User: How does this starting nanobody sit on its target, a DUF2845 domain-containing protein from Roseateles?

Target: MPPLFRSPMHARKPCLAALAFSALLLTPSAWAFRCNSFVIDAGMAKPEVLRKCGTPSLQEQRLDRRVIRLRVPAAPNSGLPPGSTVELERERQVLIEEWVYNFGPQQFMQQLVFEDGRLVSVKDLGYGS

Starting nanobody: QVQLVETGGGLVQPGGSLRLSCTASGFTVSDYDMNWVRQAPGKGLEWLSGITGGLGPTSYADSVKGRFTISRDNAKNTLYLQMNSLQPDDTAVYFCAREPQQGYYRDEEITLYWGQGTQVTVSS

Predicted starting complex, target first:
Amino acid sequence: MPPLFRSPMHARKPCLAALAFSALLLTPSAWAFRCNSFVIDAGMAKPEVLRKCGTPSLQEQRLDRRVIRLRVPAAPNSGLPPGSTVELERERQVLIEEWVYNFGPQQFMQQLVFEDGRLVSVKDLGYGS
Amino acid sequence: QVQLVETGGGLVQPGGSLRLSCTASGFTVSDYDMNWVRQAPGKGLEWLSGITGGLGPTSYADSVKGRFTISRDNAKNTLYLQMNSLQPDDTAVYFCAREPQQGYYRDEEITLYWGQGTQVTVSS
């Protein structure tokens, strides 16, 4: 299931938070990348992108360490009152994959970023070669 | 329904080893991030190790790196924790836990599924 990987890490205030109606005006330009008539959307699985777009020109990958804080129910044998919660901090490694598609000198190259096999970012690069 | 059953705990001398098992039902272990967590007497929960769904990168708390190894057997739908060089401070109830599906960490309301726990006692 595709997560909404677009955590609001960039703290710019897109009007999205203030006006639900304005969200319709902002969505088309964020995801203009197409392969063969298919629009490539955030959350798309990597194998589906591969089927729709073919093999990328460049593939790179790395592991990124993330620290996550969770509020969780108290453990069963904790001795705490029922319904108690505790804070648990954990580390997680995220597989980051970066694909670049090069469609030749008359089209922009596209950079796709996947987290754990799900598309989270599509970015125009300059013209290809 | 989702169920996790930990086994393999027991009494062991300092320096000894144990292998904990966590058998899952109601879901496929390799589809989820899985974790080992412990609670020592009178202390809070301590995260020990995790294994990511899919390709399975692992991670460890500094307190157990080099001594503990997380793994899974997808054919048996089972998660493992190999614990070596055990010391009295490792005495605790050990739990395996399943996280929500990947990509849903946007909200603080996260449901973890826990086993009943297995007691590990390291006594000198």
């Amino acid at each position: 299931m595709p997560p909404l990987f677009r955590s609001p890490m960039h703290a710019r205030k897109p009007c999205l938070a203030a006006l639900a109606f304005s969200a319709l005006l902002l969505t088309p330009s964020a995801w203009a990348f197409r392969c063969n008539s298919f629009v490539i959307d955030a959350g798309m699985a990597k194998p589906e992108v591969l089927r729709k777009c073919g093999t990328p020109s460049l593939q790179e990958q790395r592991l990124d360490r993330r620290v996550i804080r969770l509020r969780v129910p108290a453990a069963p044998n904790s001795g705490l009152p029922p319904g108690s919660t505790v804070e648990l901090e954990r580390e997680r490694q995220v597989l980051i994959e970066e694909w670049v598609y090069n469609f030749g000198p008359q089209q922009f190259m596209q950079q796709l970023v996947f987290e754990d096999g799900r598309l989270v970012s599509v970015k125009d690069l300059g013209y290809g070669s | 329904q989702v169920q996790l059953v930990e086994t393999g705990g027991g009494l062991v001398q300092p320096g000894g080893s144990l292998r904990l098992s966590c058998t899952a039902s109601g879901f496929t272990v390799s589809d989820y991030d899985m974790n080992w967590v412990r609670q020592a007497p009178g202390k809070g929960l301590e995260w020990l190790s995790g294994i990511t769904g899919g390709l399975g990168p692992t991670s460890y708390a500094d307190s157990v790196k080099g001594r503990f190894t997380i793994s899974r057997d997808n054919a048996k739908n089972t998660l493992y924790l190999q614990m070596n060089s055990l010391q009295p401070d490792d005495t605790a109830v050990y739990f395996c836990a399943r996280e929500p599906q990947q990509g849903y960490y946007r909200d603080e309301e996260i449901t973890l599924y826990w086993g009943q726990g297995t007691q590990v006692t390291v006594s000198s």

Model: The predictions give it no reliable placement. Every structure and effect on binding described here comes from computation rather than experiment. Residues are numbered sequentially along each chain, not by an antibody scheme.

User: What does Y104I do in the binder's CDR3?

Model: It is expected to make little difference, so the start remains the best design so far. An aromatic ring gives way to a branched aliphatic side chain, and the placement stays uncertain.

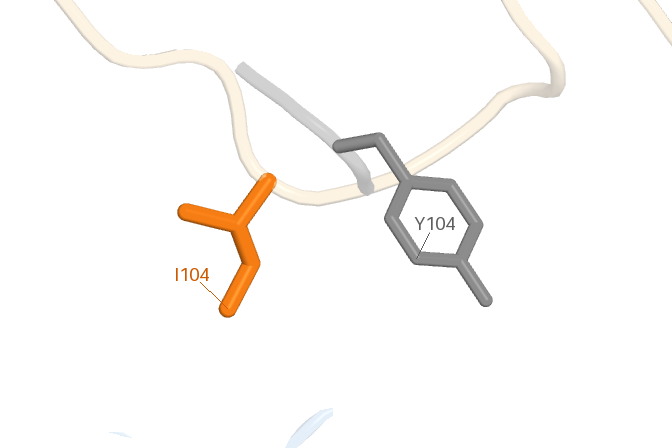
Y104I, with the old binder laid onto the new pose, the old side chain gray and the new orange; target residues, otherwise blue, are too distant to be drawn. These views use one predicted model apiece and draw its polar contacts as dashes; only those that persist from model to model count as bonds in the text.

User: What about D33Y in CDR1, with E99G and Q102E in CDR3?

Model: Together they are expected to hurt. The binder loses two acidic side chains and gains one elsewhere, but without a dependable pose the cause is unclear.

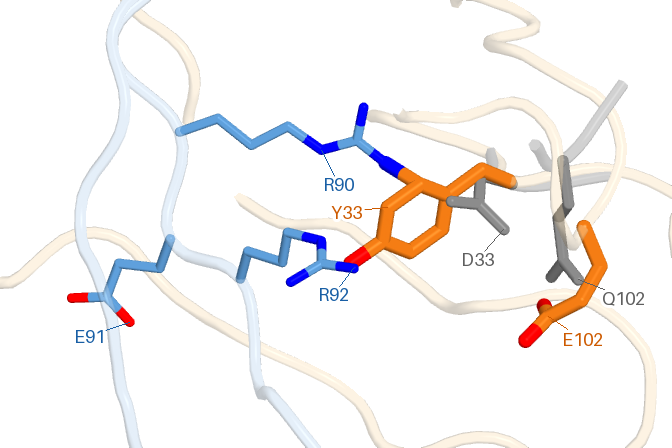
D33Y and Q102E with target Arg90, Glu91 and Arg92, the old binder laid onto the new pose.

User: And D33Q, S59K and E109W, one in each CDR?

Model: This set is also expected to hurt. All three edits make the binder more positive, which may matter, though the mutant has no trustworthy contacts to confirm it.

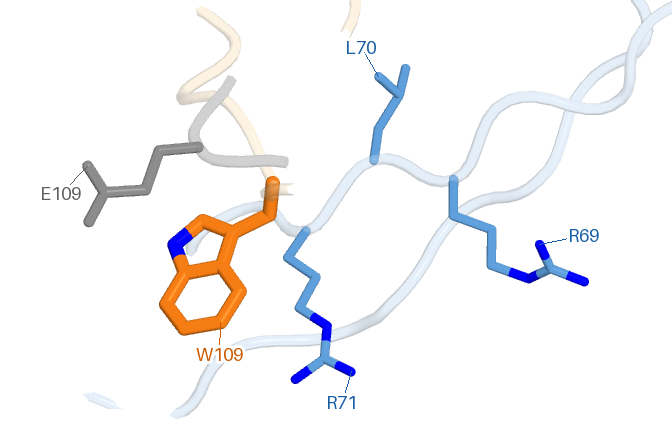
E109W with target Arg69, Leu70 and Arg71, the old binder laid onto the new pose.

User: How do Q101F, R106D and L112I fare in CDR3?

Model: Predicted binding stays about level with the start. An added ring, a reversed charge and a reshaped hydrophobic side chain leave the pose unresolved.

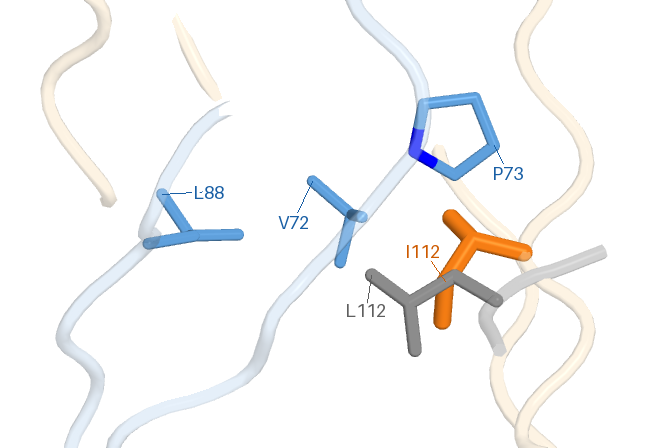
L112I with target Val72, Pro73 and Leu88.

User: What about Q101I alone?

Model: No real change is expected. Replacing the polar amide with a hydrocarbon side chain does not settle where the binder sits.

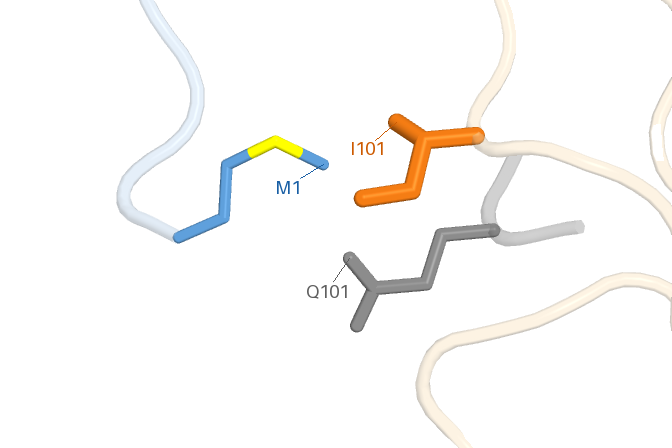
Q101I with target Met1.

User: And Y104R?

Model: It is expected neither to help nor to hurt. With a positive charge in place of the ring, the binder still lacks a clear position.

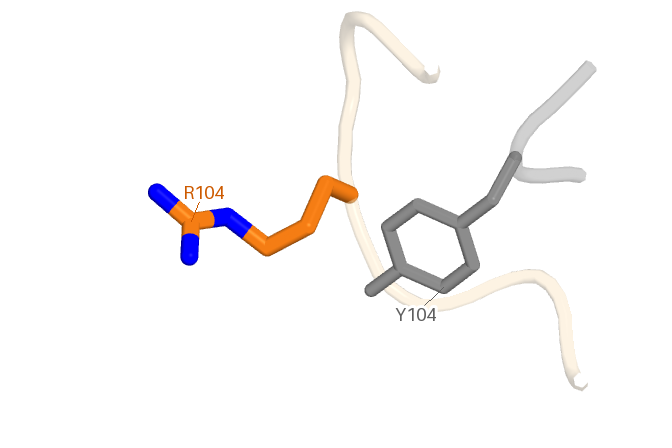
Y104R, the old binder laid onto the new pose, with no target residue near enough to draw.

User: How does Y104V compare?

Model: Again, predicted binding is much like the start's. In this poorly placed binder, position 104 shows no preference among tyrosine, isoleucine, arginine and valine.

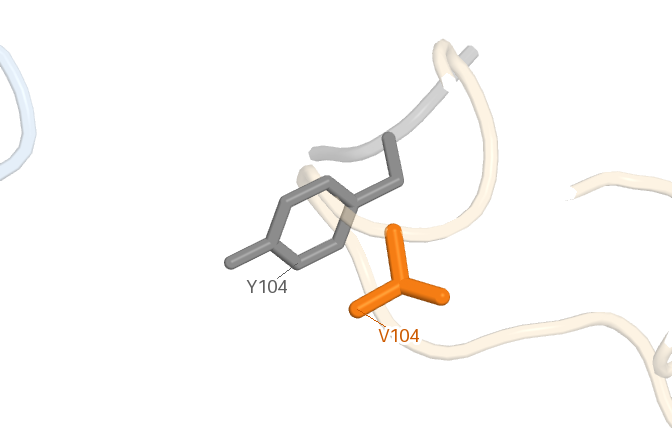
Y104V, the old binder laid onto the new pose, with no target residue in drawing range.

User: What happens with S59R in CDR2, plus Q102D and R106I in CDR3?

Model: The combination is expected to hurt. It redistributes charge across two loops, but there are no reliable contacts to explain the loss.

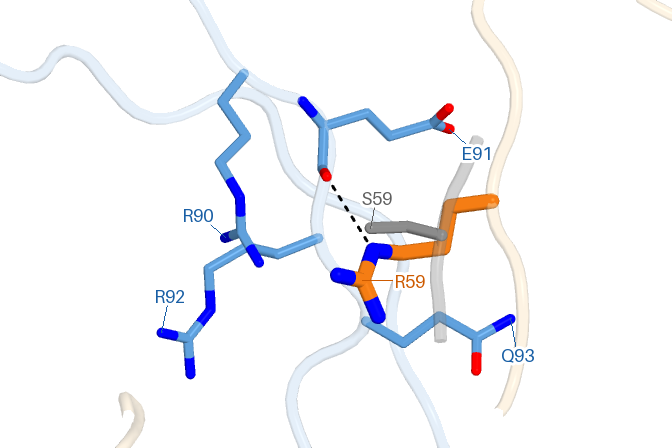
S59R with target Arg90, Glu91, Arg92 and Gln93.

User: And L55Y in CDR2?

Model: The expected effect is negligible. A larger, aromatic side chain leaves the placement in doubt, and the start is still the best design so far.

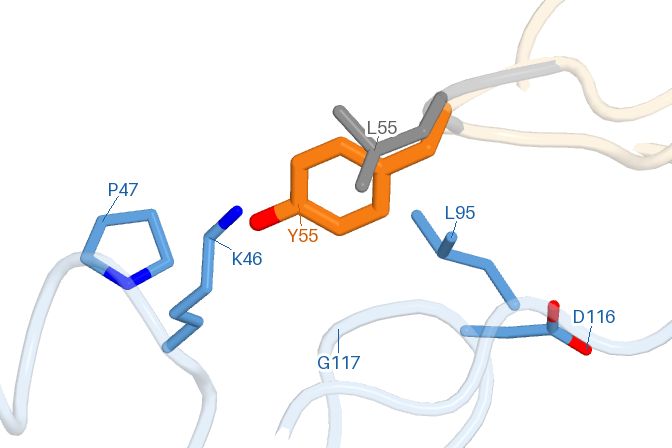
L55Y with target Lys46, Pro47, Leu95 and Asp116, the old binder laid onto the new pose.

User: What does T111D do in CDR3?

Model: It is expected to help greatly, and this mutant becomes the best design so far. With Thr111 the binder has no settled position; with Asp111 it has one, including a salt bridge to Arg71 on a target strand. The carboxylate offers a charge that threonine's hydroxyl cannot, and the pairing plausibly anchors CDR3.

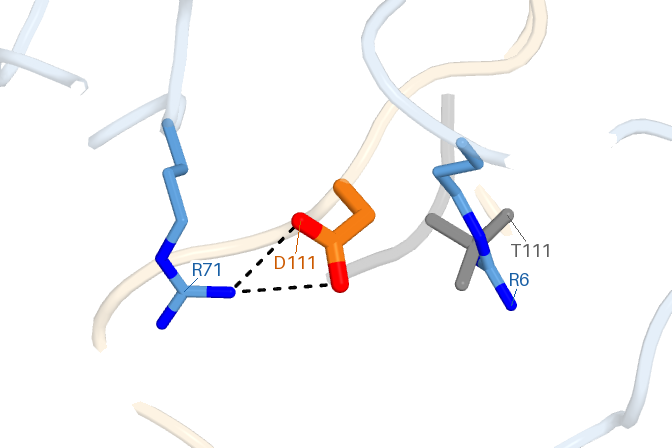
T111D with target Arg6 and Arg71, the old binder laid onto the new pose.

User: Keeping Asp111, what about T52Q and S59K in CDR2, with E108W in CDR3?

Model: These are expected to hurt badly. Beforehand, binder Ser59 rests against target Glu91 and hydrogen-bonds to its backbone, while Thr52 grazes target Arg92 and Gln93, and Glu108 grazes target Arg69. The mutant loses its defined pose. Three bulkier side chains may crowd the interface, but their effects cannot be separated.

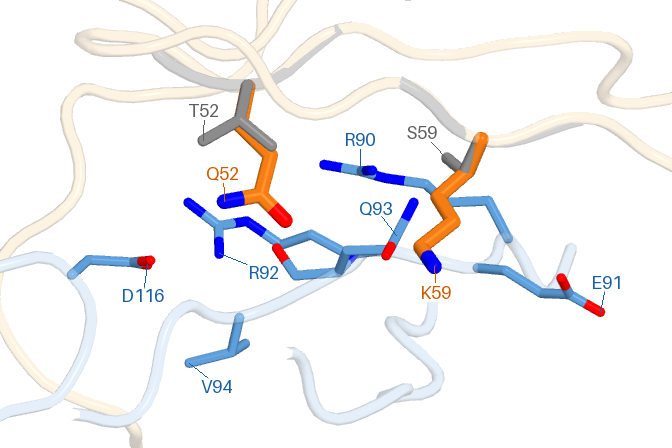
S59K and T52Q with target Glu91, Arg92 and Gln93, the mutant laid onto the earlier design's pose.

User: And S59R, Y104N and D111K?

Model: They too are expected to hurt greatly, and the placement becomes uncertain. Binder Tyr104 has no steady contact to lose here, but Ser59 has its hydrogen bond and Asp111 its salt bridge. A lysine facing target Arg71 would probably be repelled, although this mutant does not isolate that edit.

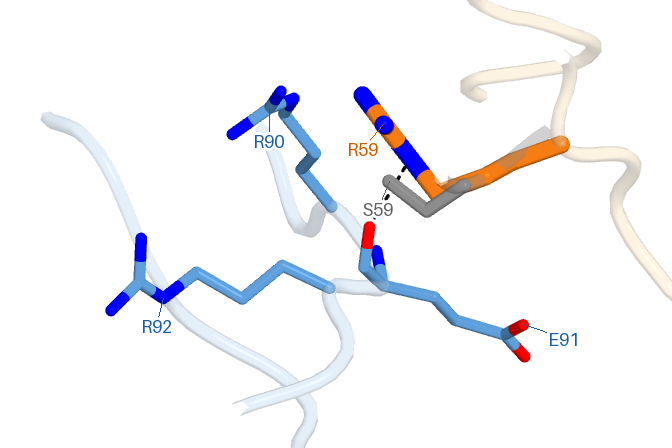
S59R with target Arg90, Glu91 and Arg92.

User: What about P57L in CDR2?

Model: This edit is expected to help, and it joins Asp111 in the best design so far. Leu57 lies against target Gln93, as the proline does, but the pose shifts: binder Leu45 now meets target Pro73, and binder Leu55 meets target Leu95. A longer side chain on a less constrained backbone may allow this extra hydrophobic packing.

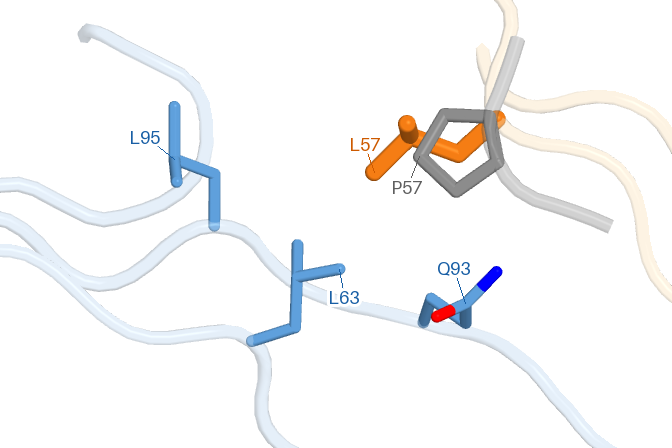
P57L with target Leu63, Gln93 and Leu95.

User: How does E108N fare on that design?

Model: It is expected to hurt, so Glu108 stays. The glutamate only brushes target Arg69, and asparagine keeps no steady contact. The pose moves, costing binder Glu109 its salt bridge to target Arg71, Asp107 its backbone hydrogen bond to target Arg69, and Leu45 its contact with target Pro73. New packing of binder Val37 and Leu57 against target Leu88 and Leu63, respectively, apparently does not compensate. The negative charge may help hold CDR3 beside the arginines.

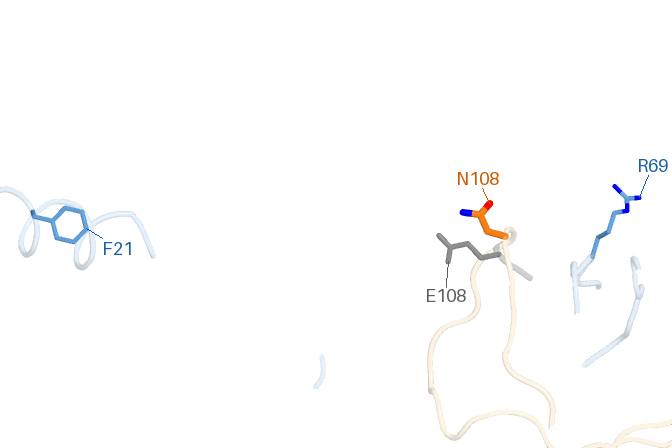
E108N with target Phe21 and Arg69.

User: And G50D in CDR2?

Model: It is expected to hurt severely. Binder Gly50 makes only glancing contact with target Arg90, and with aspartate the binder cannot be placed reliably. An acid near an arginine looks attractive, but there may be no room for its side chain.

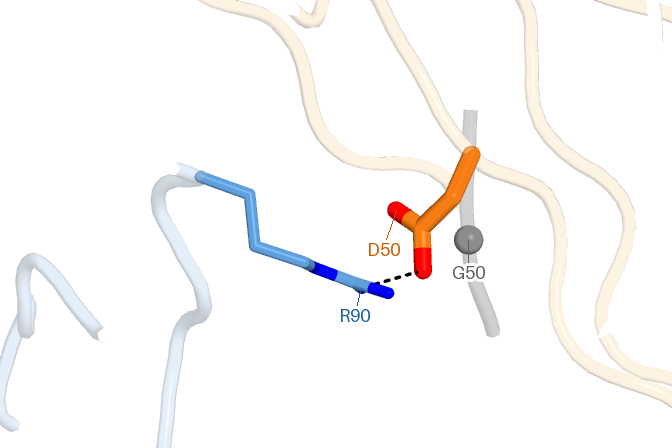
G50D with target Arg90.

User: What about T58A in CDR2, with P100S and E109P in CDR3?

Model: The trio is expected to help, and all three enter the best design so far. Binder position 58 keeps its backbone hydrogen bond to target Gln93, and position 100 has no steady contact either way. Glu109 lies against target Arg69 and Arg71 and forms a salt bridge with the latter, but also sits near the like-charged target Glu87. Pro109 gives up the bridge and nestles against target Arg69, Leu70, Arg71 and Glu87.

As the pose shifts, binder Glu99 reaches target Leu70, and binder Tyr104 packs against and hydrogen-bonds to target Arg66, while binder Asp107 loses its backbone bond to target Arg69. Less repulsion and broader packing may explain the gain, but no single edit can take the credit.

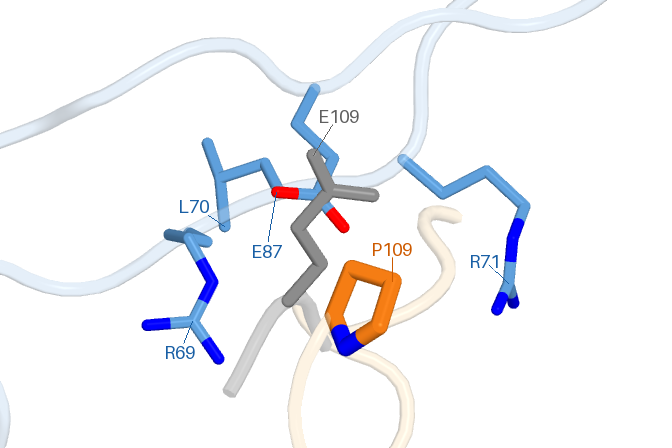
E109P with target Arg69, Leu70, Arg71 and Glu87.

User: What does D33R do in CDR1?

Model: The reversal is expected to hurt greatly. Binder Asp33 forms salt bridges with target Arg90 and Arg92, whereas the mutant has no dependable pose. Another arginine there probably turns attraction into repulsion.

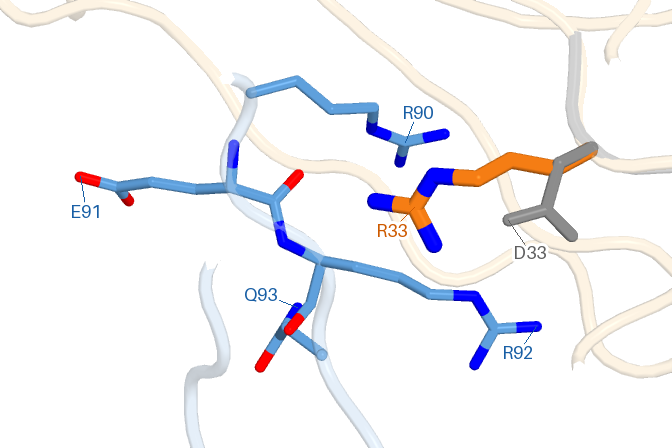
D33R with target Arg90, Glu91, Arg92 and Gln93, the mutant laid onto the earlier design's pose.

User: And Y105I in CDR3?

Model: Little change is expected, and Tyr105 is kept. The tyrosine hydrogen-bonds to target Glu115 and leans on it and on target Arg118; isoleucine has no steady partner. Binder Pro109 also loses contact with target Leu70, but binder Arg106 no longer sits close to target Arg92. That relief of repulsion might offset the losses, or the lost contacts may count for little.

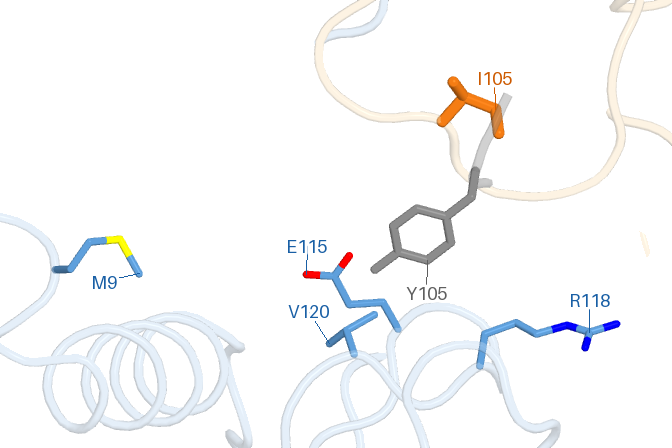
Y105I with target Met9, Glu115, Arg118 and Val120.

User: Which design is best overall?

Model: The one carrying P57L, T58A, P100S, E109P and T111D: QVQLVETGGGLVQPGGSLRLSCTASGFTVSDYDMNWVRQAPGKGLEWLSGITGGLGLASYADSVKGRFTISRDNAKNTLYLQMNSLQPDDTAVYFCARESQQGYYRDEPIDLYWGQGTQVTVSS

It is predicted to bind far better than the start, with moderate confidence in the modelled interface.

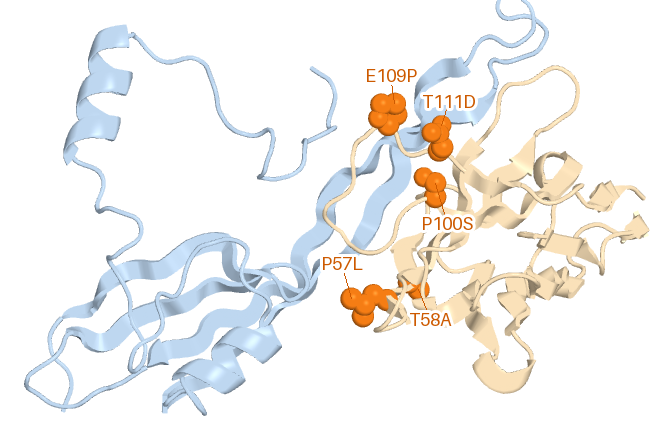
The whole final complex, with the target pale blue, the binder pale orange and side chains that differ from the start as orange spheres.

User: What does this target want from a binder?

Model: The predictions favor well-placed acids facing the arginines on its strands. The best-supported pairs are binder Asp111 with target Arg71, and binder Asp33 with target Arg90 and Arg92. In the final model, binder Glu99 and Glu108 also form salt bridges with target Arg90 and Arg69, respectively.

Around these charges, they favor nonpolar packing: leucine at binder position 57 and, as part of a combined change, proline at 109. The model also has binder Ile110 pairing backbones with target Arg69 and Arg71, Tyr104 lying across target Arg66, Ile68 and Val94, and framework Trp47 and Trp114 covering target Leu88 and Val72, though no mutant of this design tests those contacts. Binder position 105 accepts tyrosine or isoleucine.

The predictions argue against arginine at binder position 33, aspartate in place of Gly50, and asparagine in place of Glu108. Lysine at 111 and long basic side chains in place of Ser59 also look unfavorable, although that evidence comes only from combined edits.